Researcher: The target is an archaeal co-chaperone DjlA N-terminal domain-containing protein.

Its sequence: MFPDSIQLLSENGRKRHANLLIIIAGADGELVREEIAAIESAMGLMMIHPNVRTELRSQFADPIDLDLLLKEMDAAELRLALKNGAIVAAVDGEYDNNEILLLKKIAATAGVSDARLKQLLNWVRNMWKLEAKGRQIVGSPMQGDDSQ

The starting minibinder: SDDDEDEEKERRFVKAATKIFMIFFGGGWDADILRAFFRDVHRALAAGGGRAAAYKVRERYKPYAPSPEDAYNALEFAYNMYNKLNN

In silico complex, binder last:
Amino acid sequence: MFPDSIQLLSENGRKRHANLLIIIAGADGELVREEIAAIESAMGLMMIHPNVRTELRSQFADPIDLDLLLKEMDAAELRLALKNGAIVAAVDGEYDNNEILLLKKIAATAGVSDARLKQLLNWVRNMWKLEAKGRQIVGSPMQGDDSQ
Amino acid sequence: SDDDEDEEKERRFVKAATKIFMIFFGGGWDADILRAFFRDVHRALAAGGGRAAAYKVRERYKPYAPSPEDAYNALEFAYNMYNKLNN
């Protein structure tokens, strides 16, 4: 589970994780106001020190070099980022080219083969399809008031 | 007045919250349940119910979260996000 895995990371590991997640969040374009607020909230929940959070904010407009960041990350950090990146990238349907390129870089650095990455992406896509099918069959028990 | 503006505000909140929460904390949540959770938290806070109303939303969604700690984390995330947008 994500919050538990983040709690096992060192302070520097949490900083590197946050840096990578900011790059992933901005892969499809500029971050909007709501996304910045969400990232701020996530950094607080990750227990990132206030001074480190100030440093990370400079990346909203001027992201750190991805290759340099990946070089410093250990395998656990990279596997966490790869799984999360794949899940998020598929939420809106298809993977776009920038997201695929990012995920390939992370996978190569983590020692995850292209074949295994393809398996992960297909697994995530199928997971979303199965969830959508379940909703069609019975309806979501937690659907909010869409009736207006 | 502007039901469309309120609905769009909610949609933007839910879209960003779901995207960023999945990036930072991923795994385990059914995405539609997570979206519904963030929508209901936003509605409770926008109506002026405060932290107590948000806690009630969390209790309703607890059985559908990957764990009780995941429900707590998602609530804290959404509450802090809302406050940063509306301070």

How does the binder sit?

Modeller: All structures and outcomes here are computed, not measured. Binder helix 1 lays I20, I23, F24 and F25 on a nonpolar patch that includes target L21, I39, A42 and M46, while its R12 and K19 form salt bridges nearby. Helix 4 runs along target residues R33 to A42, and helices 2 and 3 meet the loop around target M142.

Researcher: That is our first template. What does R12M do in helix 1?

Modeller: It is predicted to be neutral, so the template stays. Methionine still rests against target E34 but cannot form arginine's salt bridge, suggesting that this charge pair is dispensable.

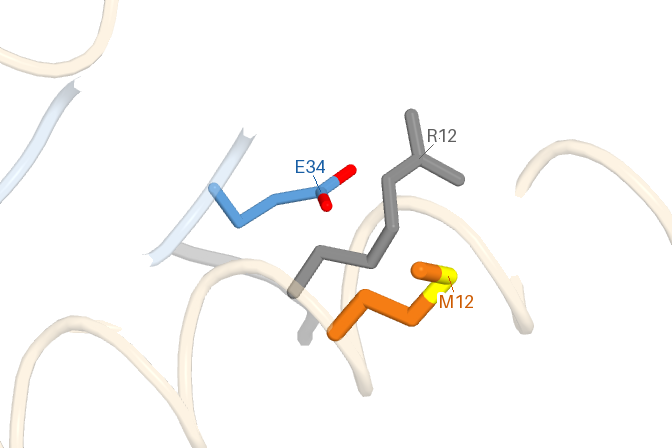
R12M beside target E34, with the old side chain gray, the new one orange and target residues blue. Only one of the repeated predictions is pictured each time, with dashes for its possible hydrogen bonds; the text counts only contacts that most of the models share.

Researcher: And D30E, in the loop before helix 2?

Modeller: The calculation shows no preference, and D30 remains. Aspartate only grazes target E131; the longer glutamate brings its negative charge close to that acid, with no evident net cost.

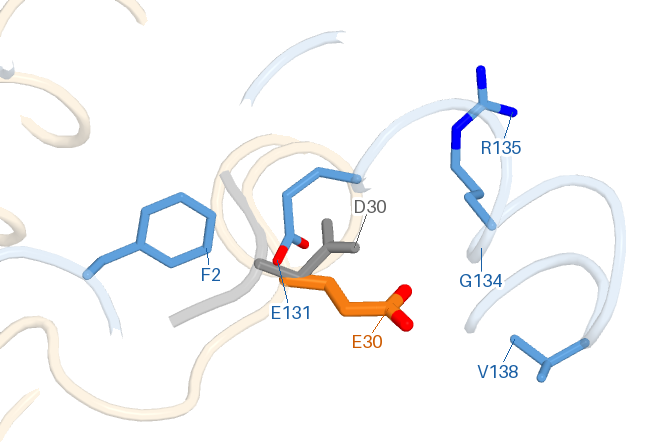
D30E with target E131, G134 and R135.

Researcher: What about F24H in helix 1?

Modeller: It is predicted to be severely damaging and is dropped. Phenylalanine nestles among target L21, I39, A42 and M46. The mutant cannot be placed reliably, so its contacts are unknown, but a smaller, polar ring probably suits this hydrophobic pocket poorly.

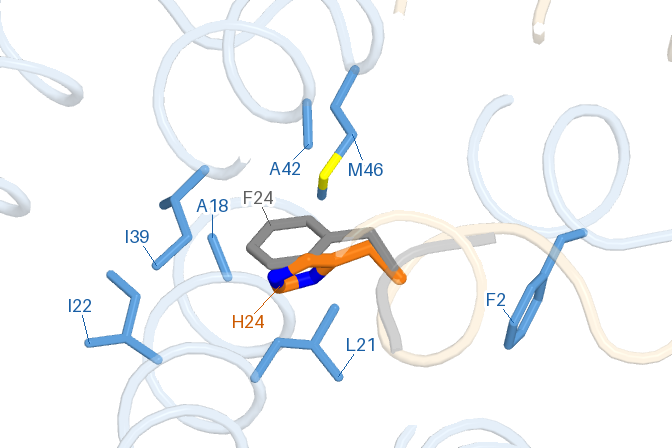
F24H laid onto the template's pose, among target L21, I39, A42 and M46.

Researcher: How does A31S fare in helix 2?

Modeller: It is predicted to be tolerated, without replacing the template. Alanine hardly reaches target W128, whereas serine lies against it and hydrogen-bonds to target E131. Those bonds may merely repay the cost of shedding water.

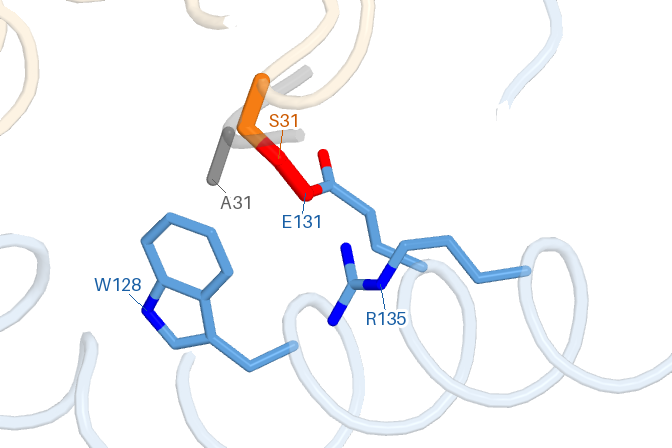
A31S with target W128, E131 and R135.

Researcher: What happens with K19R in helix 1?

Modeller: The predicted effect is negligible, so lysine stays. Arginine keeps the hydrogen bond to the backbone of target A25, adds contact with target V88, and trades salt bridges to target D28 and E35 for one to E99. That looks like an even exchange.

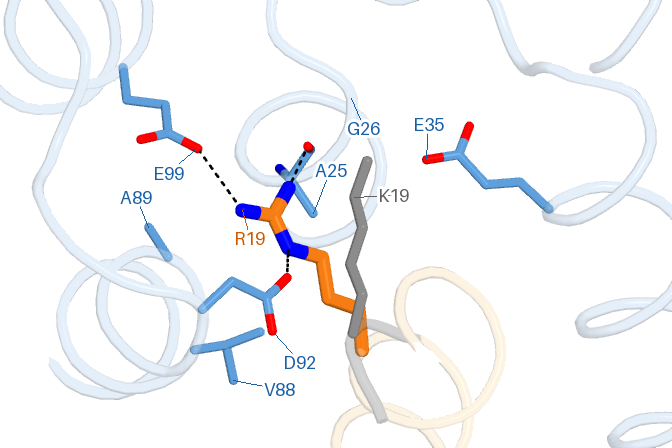
K19R among target A25, E35, V88 and E99.

Researcher: And L85W in helix 4?

Modeller: The calculation disfavors it, and leucine is retained. Tryptophan still touches target R33 and E34, but loses target A37 and the backbone hydrogen bond to R33. Binder M22 also leaves target W128. The bulky ring may keep the helix from settling closely.

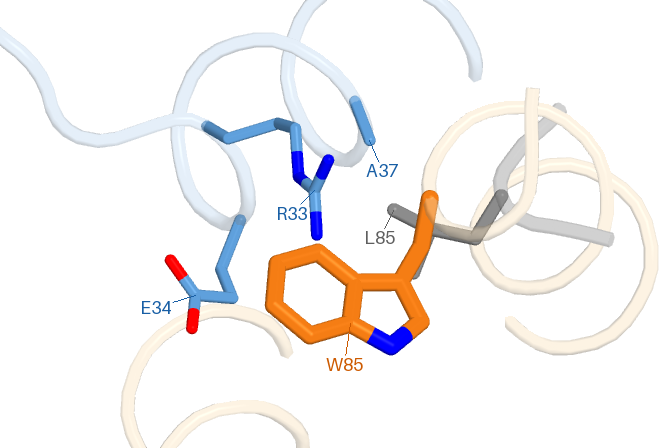
L85W beside target R33, E34 and A37.

Researcher: What does E7D do, early in helix 1?

Modeller: It is computed to be neutral and is not adopted. Neither acid makes lasting contact with the target, which probably explains the indifference.

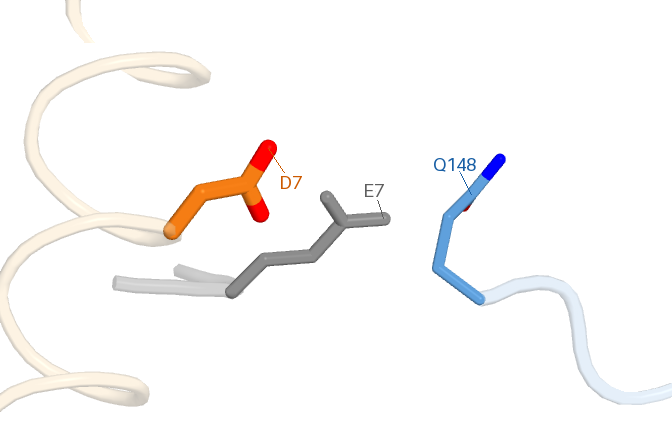
E7D with target Q148.

Researcher: How about I23F, further along that helix?

Modeller: This mutant is predicted to be tolerated, leaving the template unchanged. Both side chains touch target L21 and V88, but the ring exchanges target I24 and A25 for N84 and G85. The site seems to accommodate either hydrophobic shape.

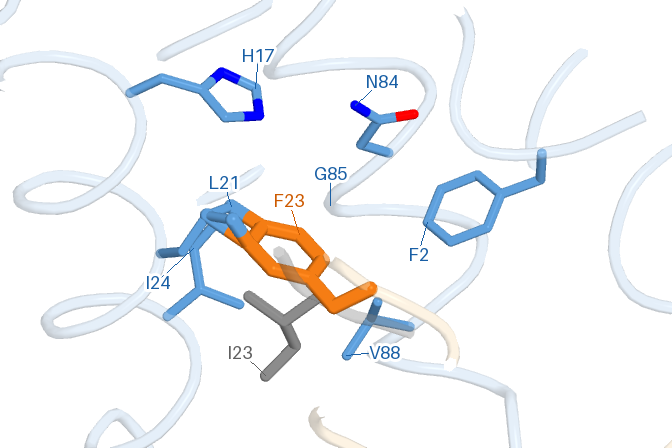
I23F among target L21, I24, N84, G85 and V88.

Researcher: And K84I in helix 4?

Modeller: It is neither favored nor disfavored, so K84 stays. Lysine leans on target E40, and isoleucine adds target A37 and S41. Wider contact evidently does not guarantee a predicted gain.

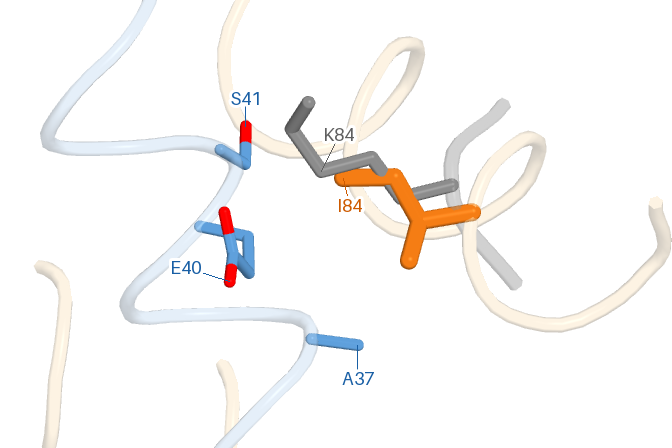
K84I beside target A37, E40 and S41.

Researcher: Back in the loop, what does D30H do?

Modeller: It is predicted to be neutral and is set aside. Histidine skims target E131, as aspartate does, and brushes target M1. Removing the negative charge here is apparently not enough to matter.

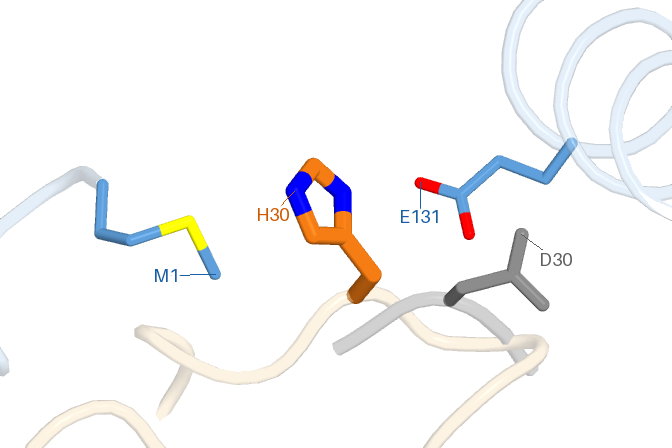
D30H with target M1 and E131.

Researcher: And D30P?

Modeller: It is predicted to be advantageous and becomes the template. Proline settles against target E131, which aspartate scarcely reaches, and binder T18 and K19 gain contact with target V91. Binder K19 also shifts from target D28 and E35 toward V88, but it does so in the neutral D30E and D30H mutants too. Proline's ring restricts the backbone, so it may hold the loop in a shape that fits the target.

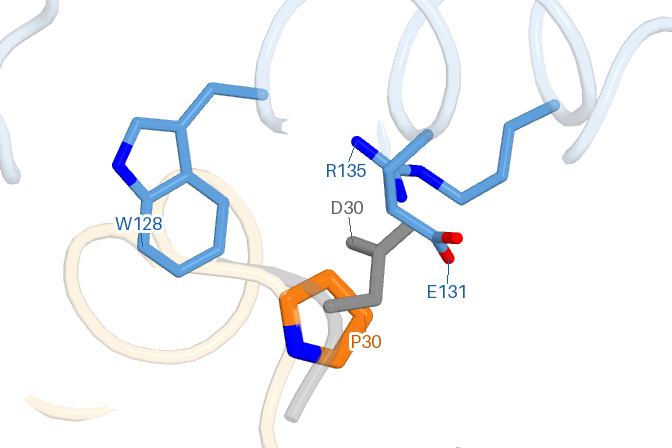
D30P with target W128, E131 and R135.

Researcher: With P30 in place, what about I33M in helix 2?

Modeller: The predicted effect is negative, so isoleucine stays. It spans target R135 and M142, while methionine keeps only R135. Binder P30 also loses target E131, and binder A31 loses target V91. The branched side chain may brace this corner better than a flexible one.

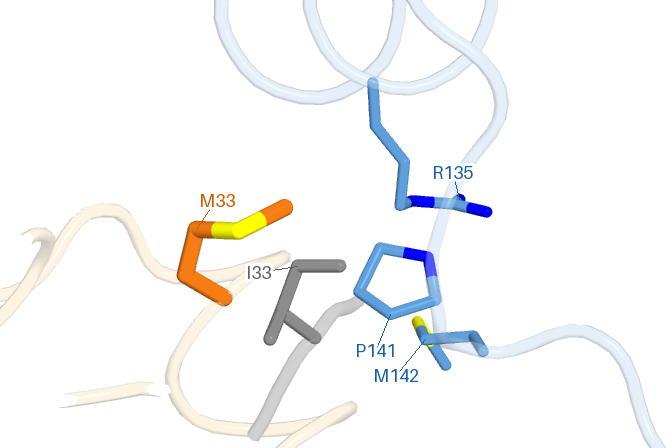
I33M with target R135, P141 and M142.

Researcher: What does G28M do in the loop?

Modeller: The computed effect is minimal, and glycine remains. It has no stable partner, whereas methionine reaches target M1. A chain end is often mobile, so it may offer little support.

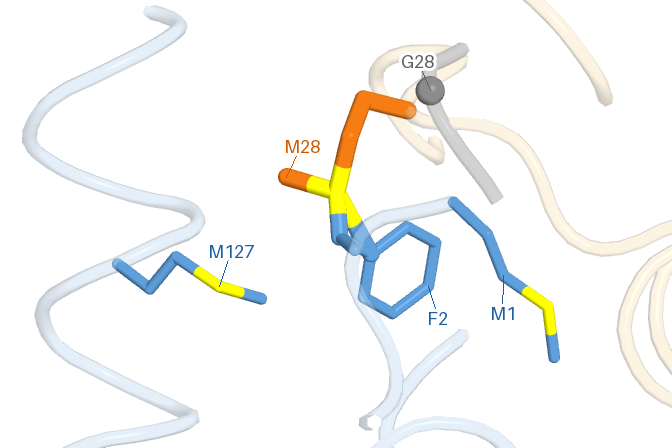
G28M with target M1, F2 and M127.

Researcher: And G27M, next door?

Modeller: The calculation favors it, and it joins P30 in the template. Glycine only brushes target M1 and F2, but methionine fits against target P3, N84, I87 and V88. Unlike M28, it covers a largely nonpolar, mostly helical surface, plausibly extending the hydrophobic interface.

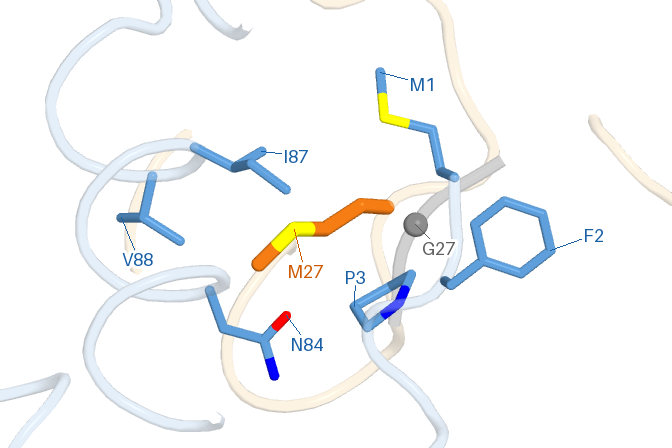
G27M among target P3, N84, I87 and V88.

Researcher: How does K84A fare on this template?

Modeller: It is predicted to be tolerated but is not carried forward. Lysine now lies along target A37, E40 and S41, while alanine just grazes A37. With isoleucine also neutral, this side chain seems to contribute little.

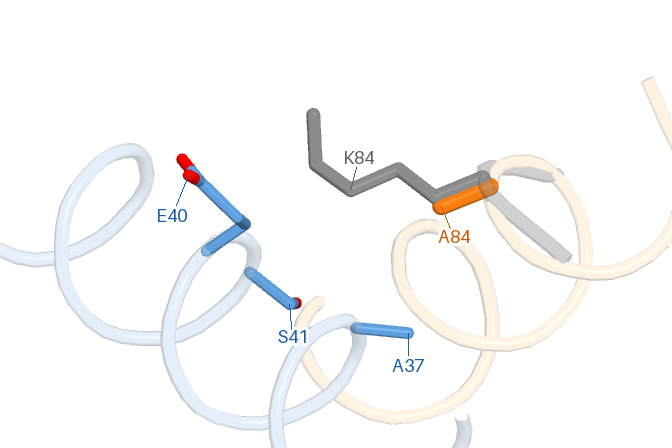
K84A beside target A37, E40 and S41.

Researcher: What about Y64I in helix 3?

Modeller: The mutation is computed to be neutral, so tyrosine stays. Isoleucine keeps contact with target M142 but gives up hydrogen bonds to its backbone and to target S140. Water may satisfy those groups about as well.

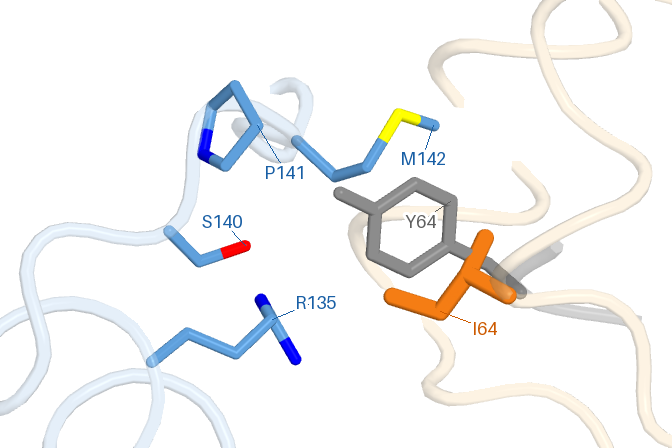
Y64I with target S140, P141 and M142.

Researcher: And A16M in helix 1?

Modeller: It is predicted to be beneficial and enters the template. Methionine retains alanine's contacts with target E34 and E35 and reaches target L31. Binder R12 and K15 also close around that leucine, and R12 hydrogen-bonds to the backbone of target E30. Burying the leucine is a likely source of the gain.

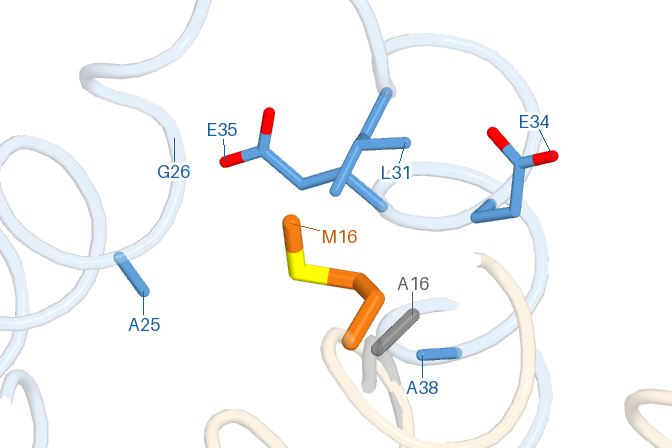
A16M with target L31, E34 and E35.

Researcher: Which design is best overall?

Modeller: The one carrying A16M, G27M and D30P, which the calculation strongly favors over the start and models with a confident interface.

Its sequence: SDDDEDEEKERRFVKMATKIFMIFFGMGWPADILRAFFRDVHRALAAGGGRAAAYKVRERYKPYAPSPEDAYNALEFAYNMYNKLNN

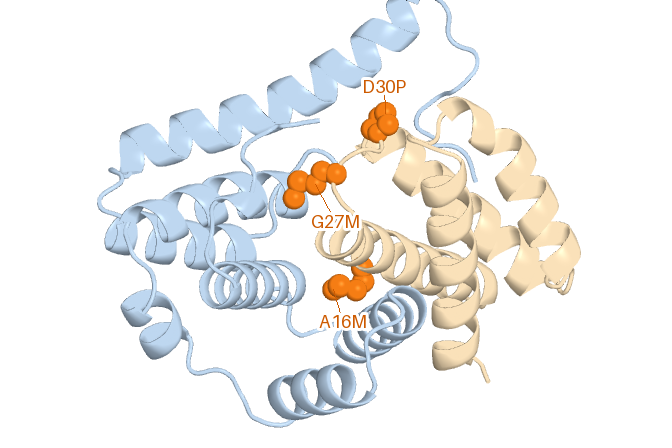
The final complex, with the target pale blue, the binder pale orange and the side chains changed by A16M, G27M and D30P as orange spheres.

Researcher: What does this target want from a binder?

Modeller: The predictions favor a hydrophobic center, with binder F24 against target I39, A42 and M46, flanked by binder I20, F25 and either isoleucine or phenylalanine at 23. Binder F77 and M81 cover the surface around target A38, though neither is varied. Gains come from extending this center, with methionine at 16 reaching target L31 and methionine at 27 reaching target I87 and V88, and from proline at 30 beside target E131.

Swapping salt bridges or adding hydrogen bonds around the rim makes little computed difference. The predictions favor keeping isoleucine at binder position 33 and leucine at 85, avoiding methionine at the former, tryptophan at the latter and, above all, polar histidine in place of F24.